Biochemist: The target is the histidine-specific methyltransferase EgtD, from the PVC group.

Target sequence: MLIGIDLQKDVSVIEAAYNDGEGVTAAFNLNMLARINRELDGNFNLNRFEHQANYNDIEHRIEITIQSLQEQTVQVGDHAIEFAAGEEILTEYSHKYTIEGFAEFAETYGFSLHHHWTDSQNYFGVLHLVVEGATS

Starting minibinder: GNMYKFNLTILSLKTGEVLESLYFAKADASLDDLIELLLKVAEDLAPGSPYEMEQEYDEDGNPVTNITVYNKNQ

Modelled complex:
């Protein structure tokens, strides 16, 4: 699995990327729900959720959430999950990761970092993650 | 500012299966630096493999760079 992570130190650049007027970041963020539907037998209705990107004044970071637009119940496999109107799911915070720190985080979820690459300015990283015990 | 979108797809030359894929978008990026990054990823994961690069625009006019790599080793 290849993923891109943002290594940029300028919070204003990250905020602009995550709240673009074209909704590209919102579509990417909401795709997590589509993956849960596909991979975990979920029935999220993406039209009832909205991308949010908010600055956390206490922790000095951008928090990326998916907000439930209404009271609703979603099934994921055999589990019923209730959402209040306005309830948020944290999907990402715009925190600066080191490659090593992200790799340690990924390892706790059963992924091994096999390769990584960065741009010349070290603003963006590409990580090659492999599921532990997966056949090649 | 402009949004620059990138797709990297690594296919098996033998079977045509998708081996790896990566999508991302950057609002404030050097196009050349990110292309160079993706070509380095491609060479390390699929050494000596042929690739195609295509530039297009999405429905909103954003530049989209598509790199398709035909992995000869898998």
């Amino acid at each position: 699995m290849l993923i891109g992570i943002d290594l940029q130190k300028d919070v204003s650049v990250i905020e602009a990327a995550y709240n673009d007027g074209e909704g590209v970041t919102a579509a990417f963020n909401l795709n997590m729900l589509a993956r849960i539907n596909r991979e975990l037998d979920g029935n999220f209705n993406l039209n009832r959720f909205e991308h949010q990107a908010n600055y956390n004044d206490i922790e000095h970071r951008i928090e990326i959430t998916i907000q439930s637009l209404q009271e609703q119940t979603v099934q994921v496999g055999d589990h019923a999950i209730e959402f209040a109107a306005g309830e948020e799911i944290l999907t990402e915070y715009s925190h600066k990761y080191t490659i090593e720190g992200f790799a340690e985080f990924a390892e706790t979820y059963g992924f091994s970092l096999h390769h990584h690459w960065t741009d010349s300015q070290n603003y963006f990283g590409v990580l090659h993650l492999v599921v532990e015990g997966a056949t090649s | 500012g402009n949004m620059y979108k990138f797709n990297l797809t690594i296919l098996s030359l033998k079977t045509g299966e998708v081996l790896e894929s990566l999508y991302f978008a950057k609002a404030d990026a050097s196009l050349d630096d990110l292309i160079e990054l993706l070509l380095k990823v491609a060479e390390d994961l699929a050494p000596g493999s042929p690739y195609e690069m295509e530039q297009e625009y999405d429905e909103d006019g954003n530049p989209v760079t598509n790199i398709t790599v035909y992995n000869k080793n898998q």

Structural biologist: All structures and binding outcomes here are computed from modelled interfaces, not measured.

Biochemist: Would Asp28→Glu in the binder help or hurt the interaction?

Structural biologist: Neither, by prediction. Asp28, in a loop, only grazes the target's Val13, and the longer glutamate finds no lasting partner. The parent sequence stays.

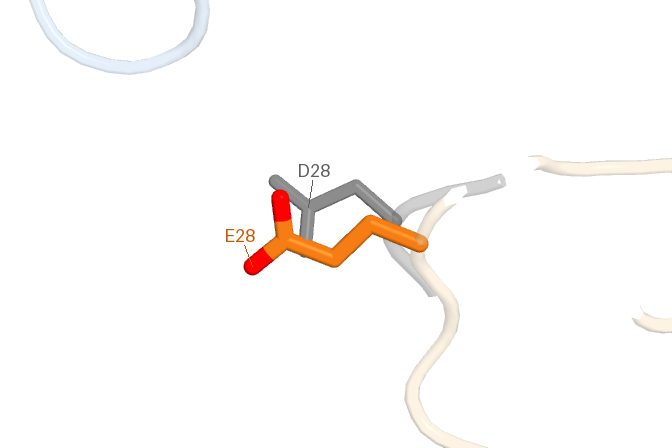
Asp28→Glu, with no target residue near enough to draw; close-ups show old side chains in gray, new ones in orange and target residues in blue. Dashes in these pictures mark polar contacts in a single prediction; the text counts only contacts that most of the models share.

Biochemist: Would ordering Ala29→Val give me a better binder?

Structural biologist: No, a predicted equivalent, so we keep alanine. Valine brings this loop position against the target's Asp119 and Tyr123, but the pose shifts and the binder's Leu37 loses Asp119. The gain and loss may cancel.

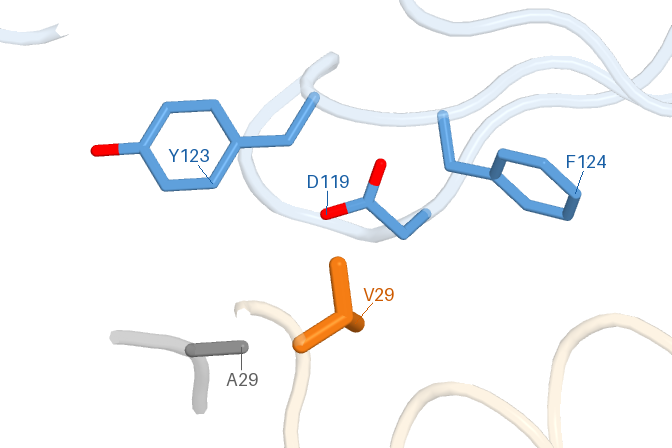
Ala29→Val with the target's Asp119, Tyr123 and Phe124.

Biochemist: Good or bad for binding: Lys5→Met?

Structural biologist: Neither, in the model. This position in the binder's first strand has no steady hold on the target with either side chain. Lysine stays.

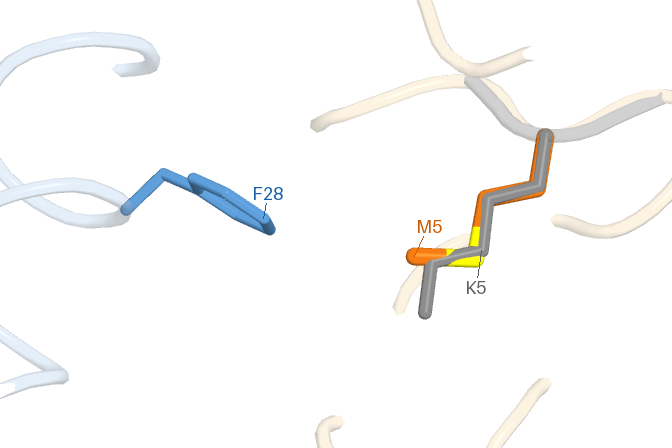
Lys5→Met with the target's Phe28.

Biochemist: Does combining Glu20→Tyr, Leu22→Met, Phe24→Leu and Val41→Ile sacrifice binding strength?

Structural biologist: Yes, predicted strength falls sharply, and the mutant is dropped. In the parent sequence, the second strand's Glu20 hydrogen-bonds to the target's Met1 backbone and His128, Leu22 rests against Leu2, Ile3 and Val126, and Phe24 meets Phe124. The helix's Val41 touches the target's Trp117 and Val126. The mutant cannot be placed reliably, so I can't say which mutation disrupts this largely hydrophobic fit.

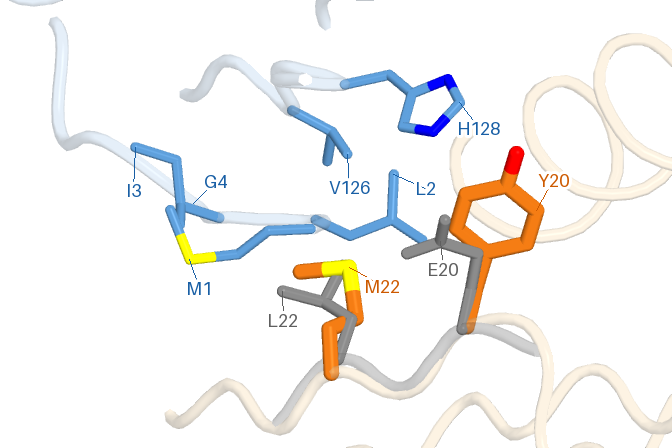
Leu22→Met and Glu20→Tyr, overlaid on the earlier pose, with the target's Met1, Leu2, Ile3, Val126 and His128.

Biochemist: Does Asn62→His help or hurt?

Structural biologist: Neither, the prediction says. Both residues, on the binder's fourth strand, lack a consistent target contact. The parent sequence is unchanged.

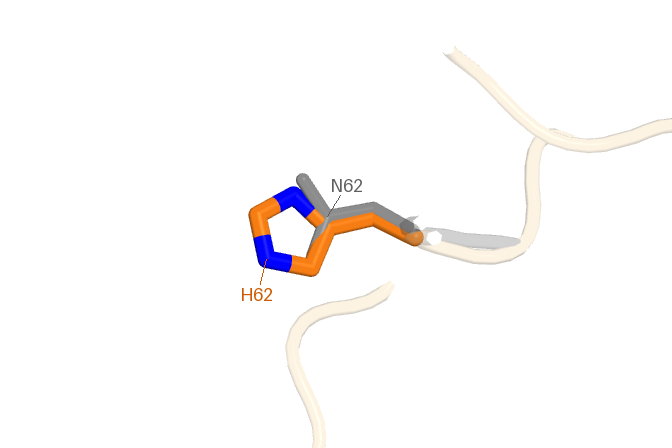
Asn62→His, with no target residue close enough to show.

Biochemist: Would I get a better binder by ordering Phe24→Met, Ala25→Val, Leu45→Met and Asp60→Tyr together?

Structural biologist: No, the expected binding is about equal, and we leave them out. Met24 gives up the target's Phe124, while the helix's Met45 keeps Trp117 and His128 but loses Leu2. Val25 and Tyr60 hold nothing. The pose shifts, costing the binder's Glu20 its bond to His128, but Ala29 now reaches the target's Phe124 and Asp33 bonds to Gln121, perhaps compensating.

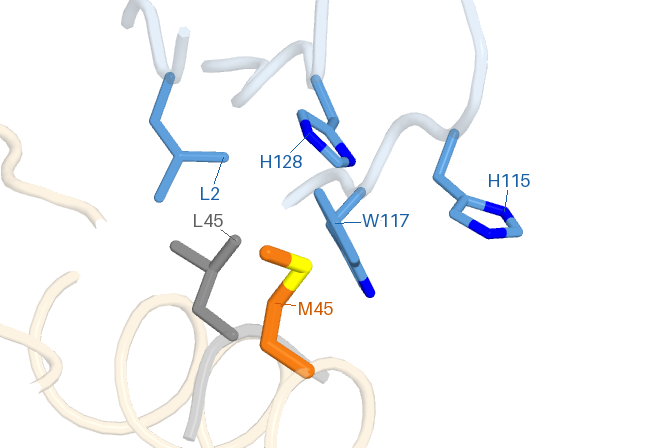
Leu45→Met with the target's Leu2, His115, Trp117 and His128.

Biochemist: Is the set Leu8→Phe, Asp28→Glu, Ala29→Val and Pro50→Asp good or bad for binding?

Structural biologist: Good, by prediction, and this mutant becomes the parent sequence. The first strand's Phe8 settles against the target's Leu2, which leucine only brushed. In a shifted pose, Glu28 forms salt bridges with the target's Lys9 and Lys96 and hydrogen-bonds to Tyr18. Its backbone also bonds to Asp6, although their like charges sit close. Val29 meets the target's Asp119 and Phe124, Leu37 loses Asp119, and Asp50, in a loop, makes no lasting contact.

The mutations at 28 and 29 were each neutral alone, so the gain may need a combination, or may come from another member of the set.

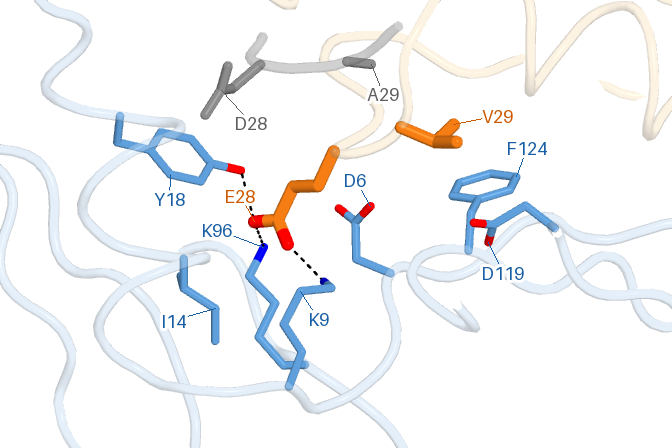
Asp28→Glu and Ala29→Val with the target's Asp6, Lys9, Tyr18, Lys96, Asp119 and Phe124.

Biochemist: Do Glu20→Tyr, Leu34→Asp, Leu37→Phe and Asp60→Ile together sacrifice strength?

Structural biologist: Yes, a great deal in the model, so none is kept. On the helix, Leu34 lay against the target's Phe124; aspartate loses that contact and puts a negative charge near Asp119, a plausible culprit. Tyr20 touches the target's Leu2 and His128 without glutamate's hydrogen bonds. Phe37 reaches more of the target, but the binder's Val41 loses Val126 and Val29 loses Asp119. Ile60 stays uninvolved.

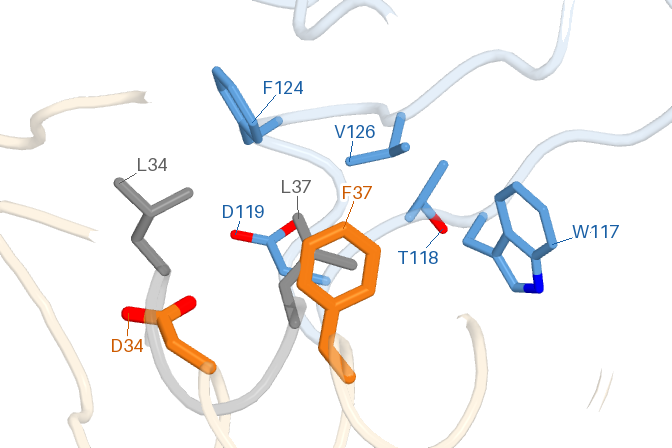
Leu37→Phe and Leu34→Asp with the target's Trp117, Thr118, Asp119, Phe124 and Val126.

Biochemist: Would Ala27→Val help or hurt?

Structural biologist: Neither, really, as modelled. Both residues lean on the target's Phe124 from the loop, and the extra bulk brings no new partner. Alanine remains.

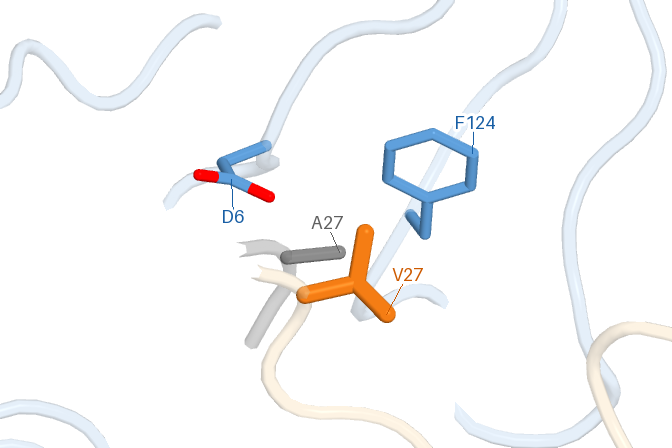
Ala27→Val with the target's Asp6 and Phe124.

Biochemist: Would ordering Phe8→Tyr give me a better binder than I have now?

Structural biologist: No, a comparable one by prediction. Either ring lies against the target's Leu2, and the hydroxyl adds no hydrogen bond across the interface. We stay with phenylalanine.

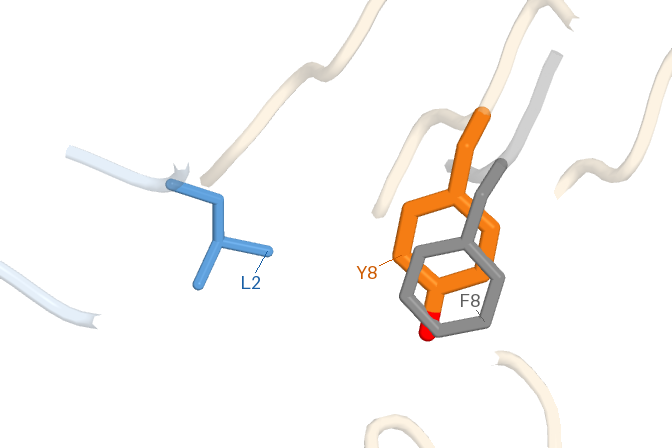
Phe8→Tyr with the target's Leu2.

Biochemist: Good or bad for binding: Lys26→Thr?

Structural biologist: Good: predicted binding improves, and Thr26 joins the parent sequence. Lys26, on the second strand, began with a salt bridge to the target's Asp6, but by now only skims Asp6 and Tyr18. Threonine hydrogen-bonds to Asp6 and nestles against Phe124. Its short, strand-friendly side chain, with both a hydroxyl and a methyl, probably suits that mixed surface. The binder's Gly1 also gains a backbone bond to the target's Asp20, and Asp60 reaches Phe28, while Asp44 loses His115.

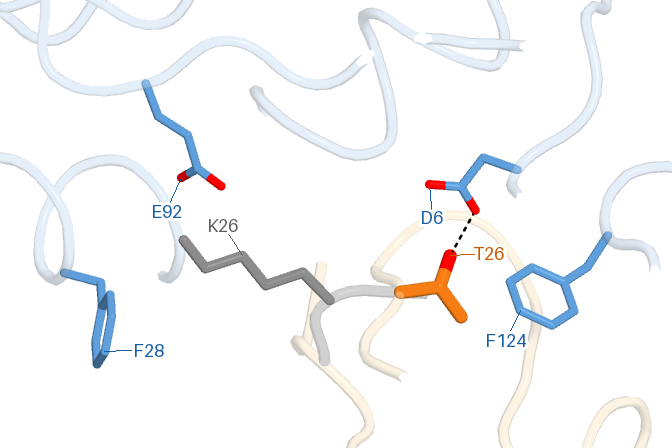
Lys26→Thr with the target's Asp6, Phe28, Glu92 and Phe124.

Biochemist: Does Glu28→Trp sacrifice binding strength?

Structural biologist: Yes, the predicted loss is large, so glutamate stays. Tryptophan touches a broad patch, including the target's Ile14, Ala17 and Tyr123, but forfeits the salt bridges to Lys9 and Lys96 and the hydrogen bond to Tyr18. The binder's Gly1 also loses its bonds to the target's Ala17, Asp20 and Thr25. In this pose, extra surface apparently cannot replace polar pairing.

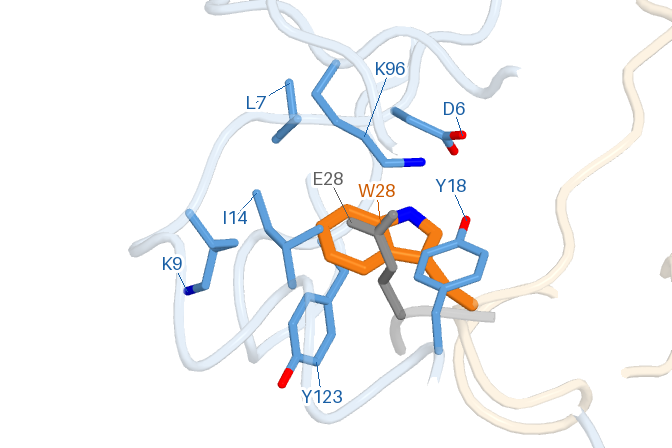
Glu28→Trp with the target's Asp6, Lys9, Ile14, Tyr18, Lys96 and Tyr123.

Biochemist: Would Phe24→Val, Thr26→Leu, Ala27→Leu and Leu37→Asp together help or hurt?

Structural biologist: Hurt, heavily, in the prediction, and we discard them. Val24 no longer reaches the target's Phe124, Leu26 cannot hydrogen-bond to Asp6, and Leu27 touches Tyr18, as alanine now does. Asp37 abandons the target's Trp117 and Val126, bonding to the backbone of Asp119 but sitting near its like charge. The binder's Glu28 also loses its bond to Tyr18. Any of these losses could contribute.

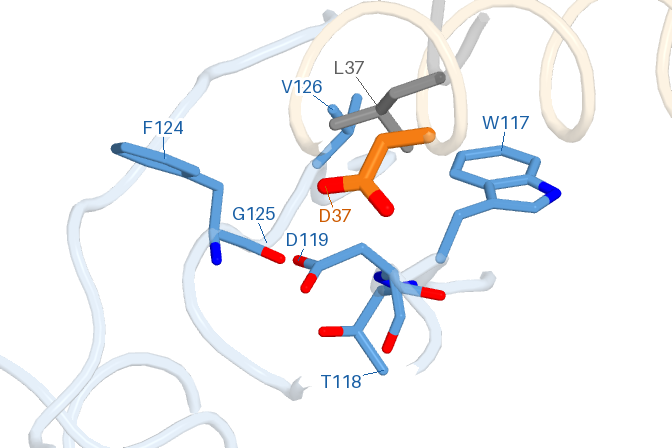
Leu37→Asp with the target's Trp117, Thr118, Asp119, Phe124 and Val126.

Biochemist: Would ordering Phe24→Trp, Leu37→Arg, Lys40→Asp and Leu45→Ile get me a better binder?

Structural biologist: No, a far worse one by prediction, so the parent sequence stands. Arg37 lies by the target's Asp119 without forming a salt bridge, and loses Trp117 and Val126. Further along the helix, Asp40 lacks lysine's hydrogen bond to the target's Thr118 backbone. Trp24 keeps Phe124 and adds Gly4 and Ile5, while Ile45 keeps leucine's partners. I suspect the charged helix substitutions, though neither is isolated.

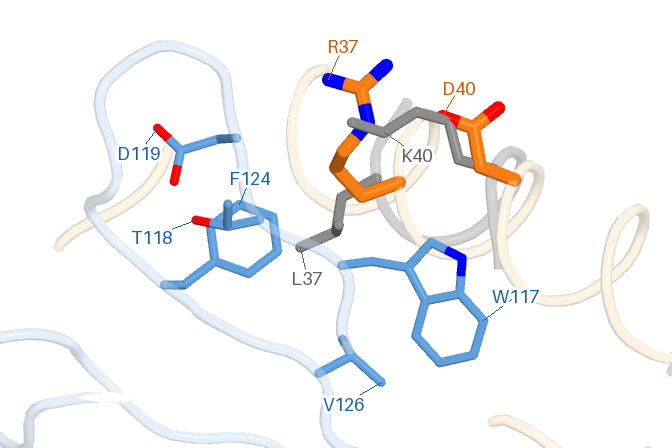
Leu37→Arg and Lys40→Asp with the target's Trp117, Thr118, Asp119, Phe124 and Val126.

Biochemist: Good or bad: Phe8→Leu, Leu22→Phe, Phe24→Tyr and Leu38→Arg?

Structural biologist: Bad, with a steep predicted drop, so none carries forward. Leu8 lets go of the target's Leu2, and the binder's Glu20 loses both Leu2 and His128. Yet Phe22 adds the target's Gly4, and Tyr24 hydrogen-bonds to Asp6. Arg38 on the helix, like leucine, hardly touches the target, though a charge near Phe124 and Val126 could be costly. The contacts don't clearly explain a drop this large.

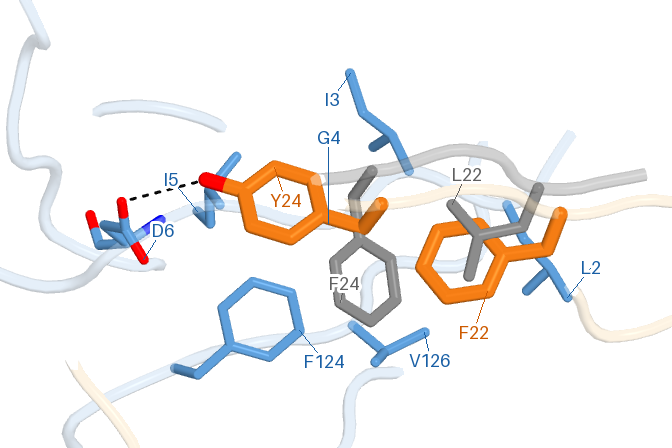
Leu22→Phe and Phe24→Tyr with the target's Leu2, Ile3, Gly4, Asp6, Phe124 and Val126.

Biochemist: Do Glu20→Gln, Ser21→Leu, Leu22→Met and Asp60→Glu sacrifice strength?

Structural biologist: No, predicted strength is preserved, though we keep the parent sequence. Flexible, hydrophobic Met22 retains the target's Leu2, Ile3 and Val126. Gln20 keeps Leu2 but drops the bond to His128, suggesting that bond is dispensable. Position 21 still only grazes the target's Leu2, and Glu60 loosens the contact with Phe28.

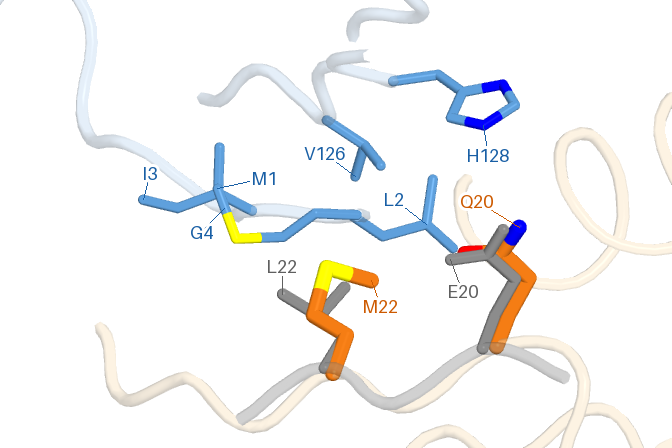
Leu22→Met and Glu20→Gln with the target's Met1, Leu2, Ile3, Val126 and His128.

Biochemist: Which design comes out best overall?

Structural biologist: The one carrying Leu8→Phe, Lys26→Thr, Asp28→Glu, Ala29→Val and Pro50→Asp. It is predicted to bind far better than the start, with a confidently modelled interface.

Final sequence: GNMYKFNFTILSLKTGEVLESLYFATAEVSLDDLIELLLKVAEDLAPGSDYEMEQEYDEDGNPVTNITVYNKNQ

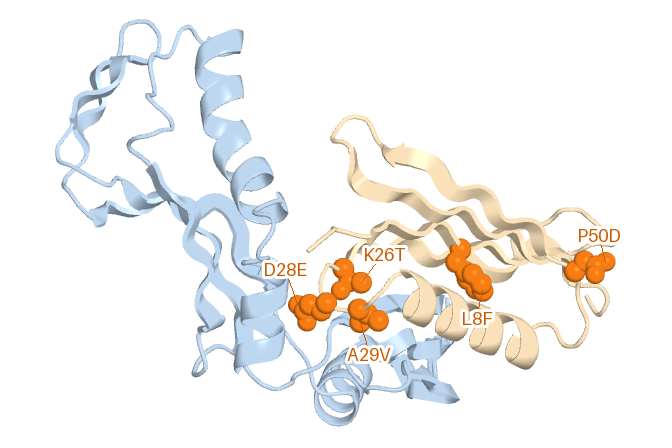
The final complex, with the target pale blue, the binder pale orange and side chains differing from the start as orange spheres.

Biochemist: What does this target want from a binder?

Structural biologist: The predictions favor hydrophobic cover for the target's Leu2, Ile3, Trp117, Phe124 and Val126. The binder's strands supply an aromatic ring at 8, leucine or methionine at 22, and Phe24; its helix supplies Leu34, Leu37, Val41 and Leu45. Beside that patch, they favor threonine at 26 for the target's Asp6 and Phe124, and glutamate at 28 for Lys9, Lys96 and Tyr18, in a pose that lets it reach them.

Avoid tryptophan at 28. Be wary of charges at 34, 37 or 38, aspartate at 40 and tyrosine at 20, though these appear only in mutants with several changes. Substitutions away from the interface, at 5 and 62, make little predicted difference.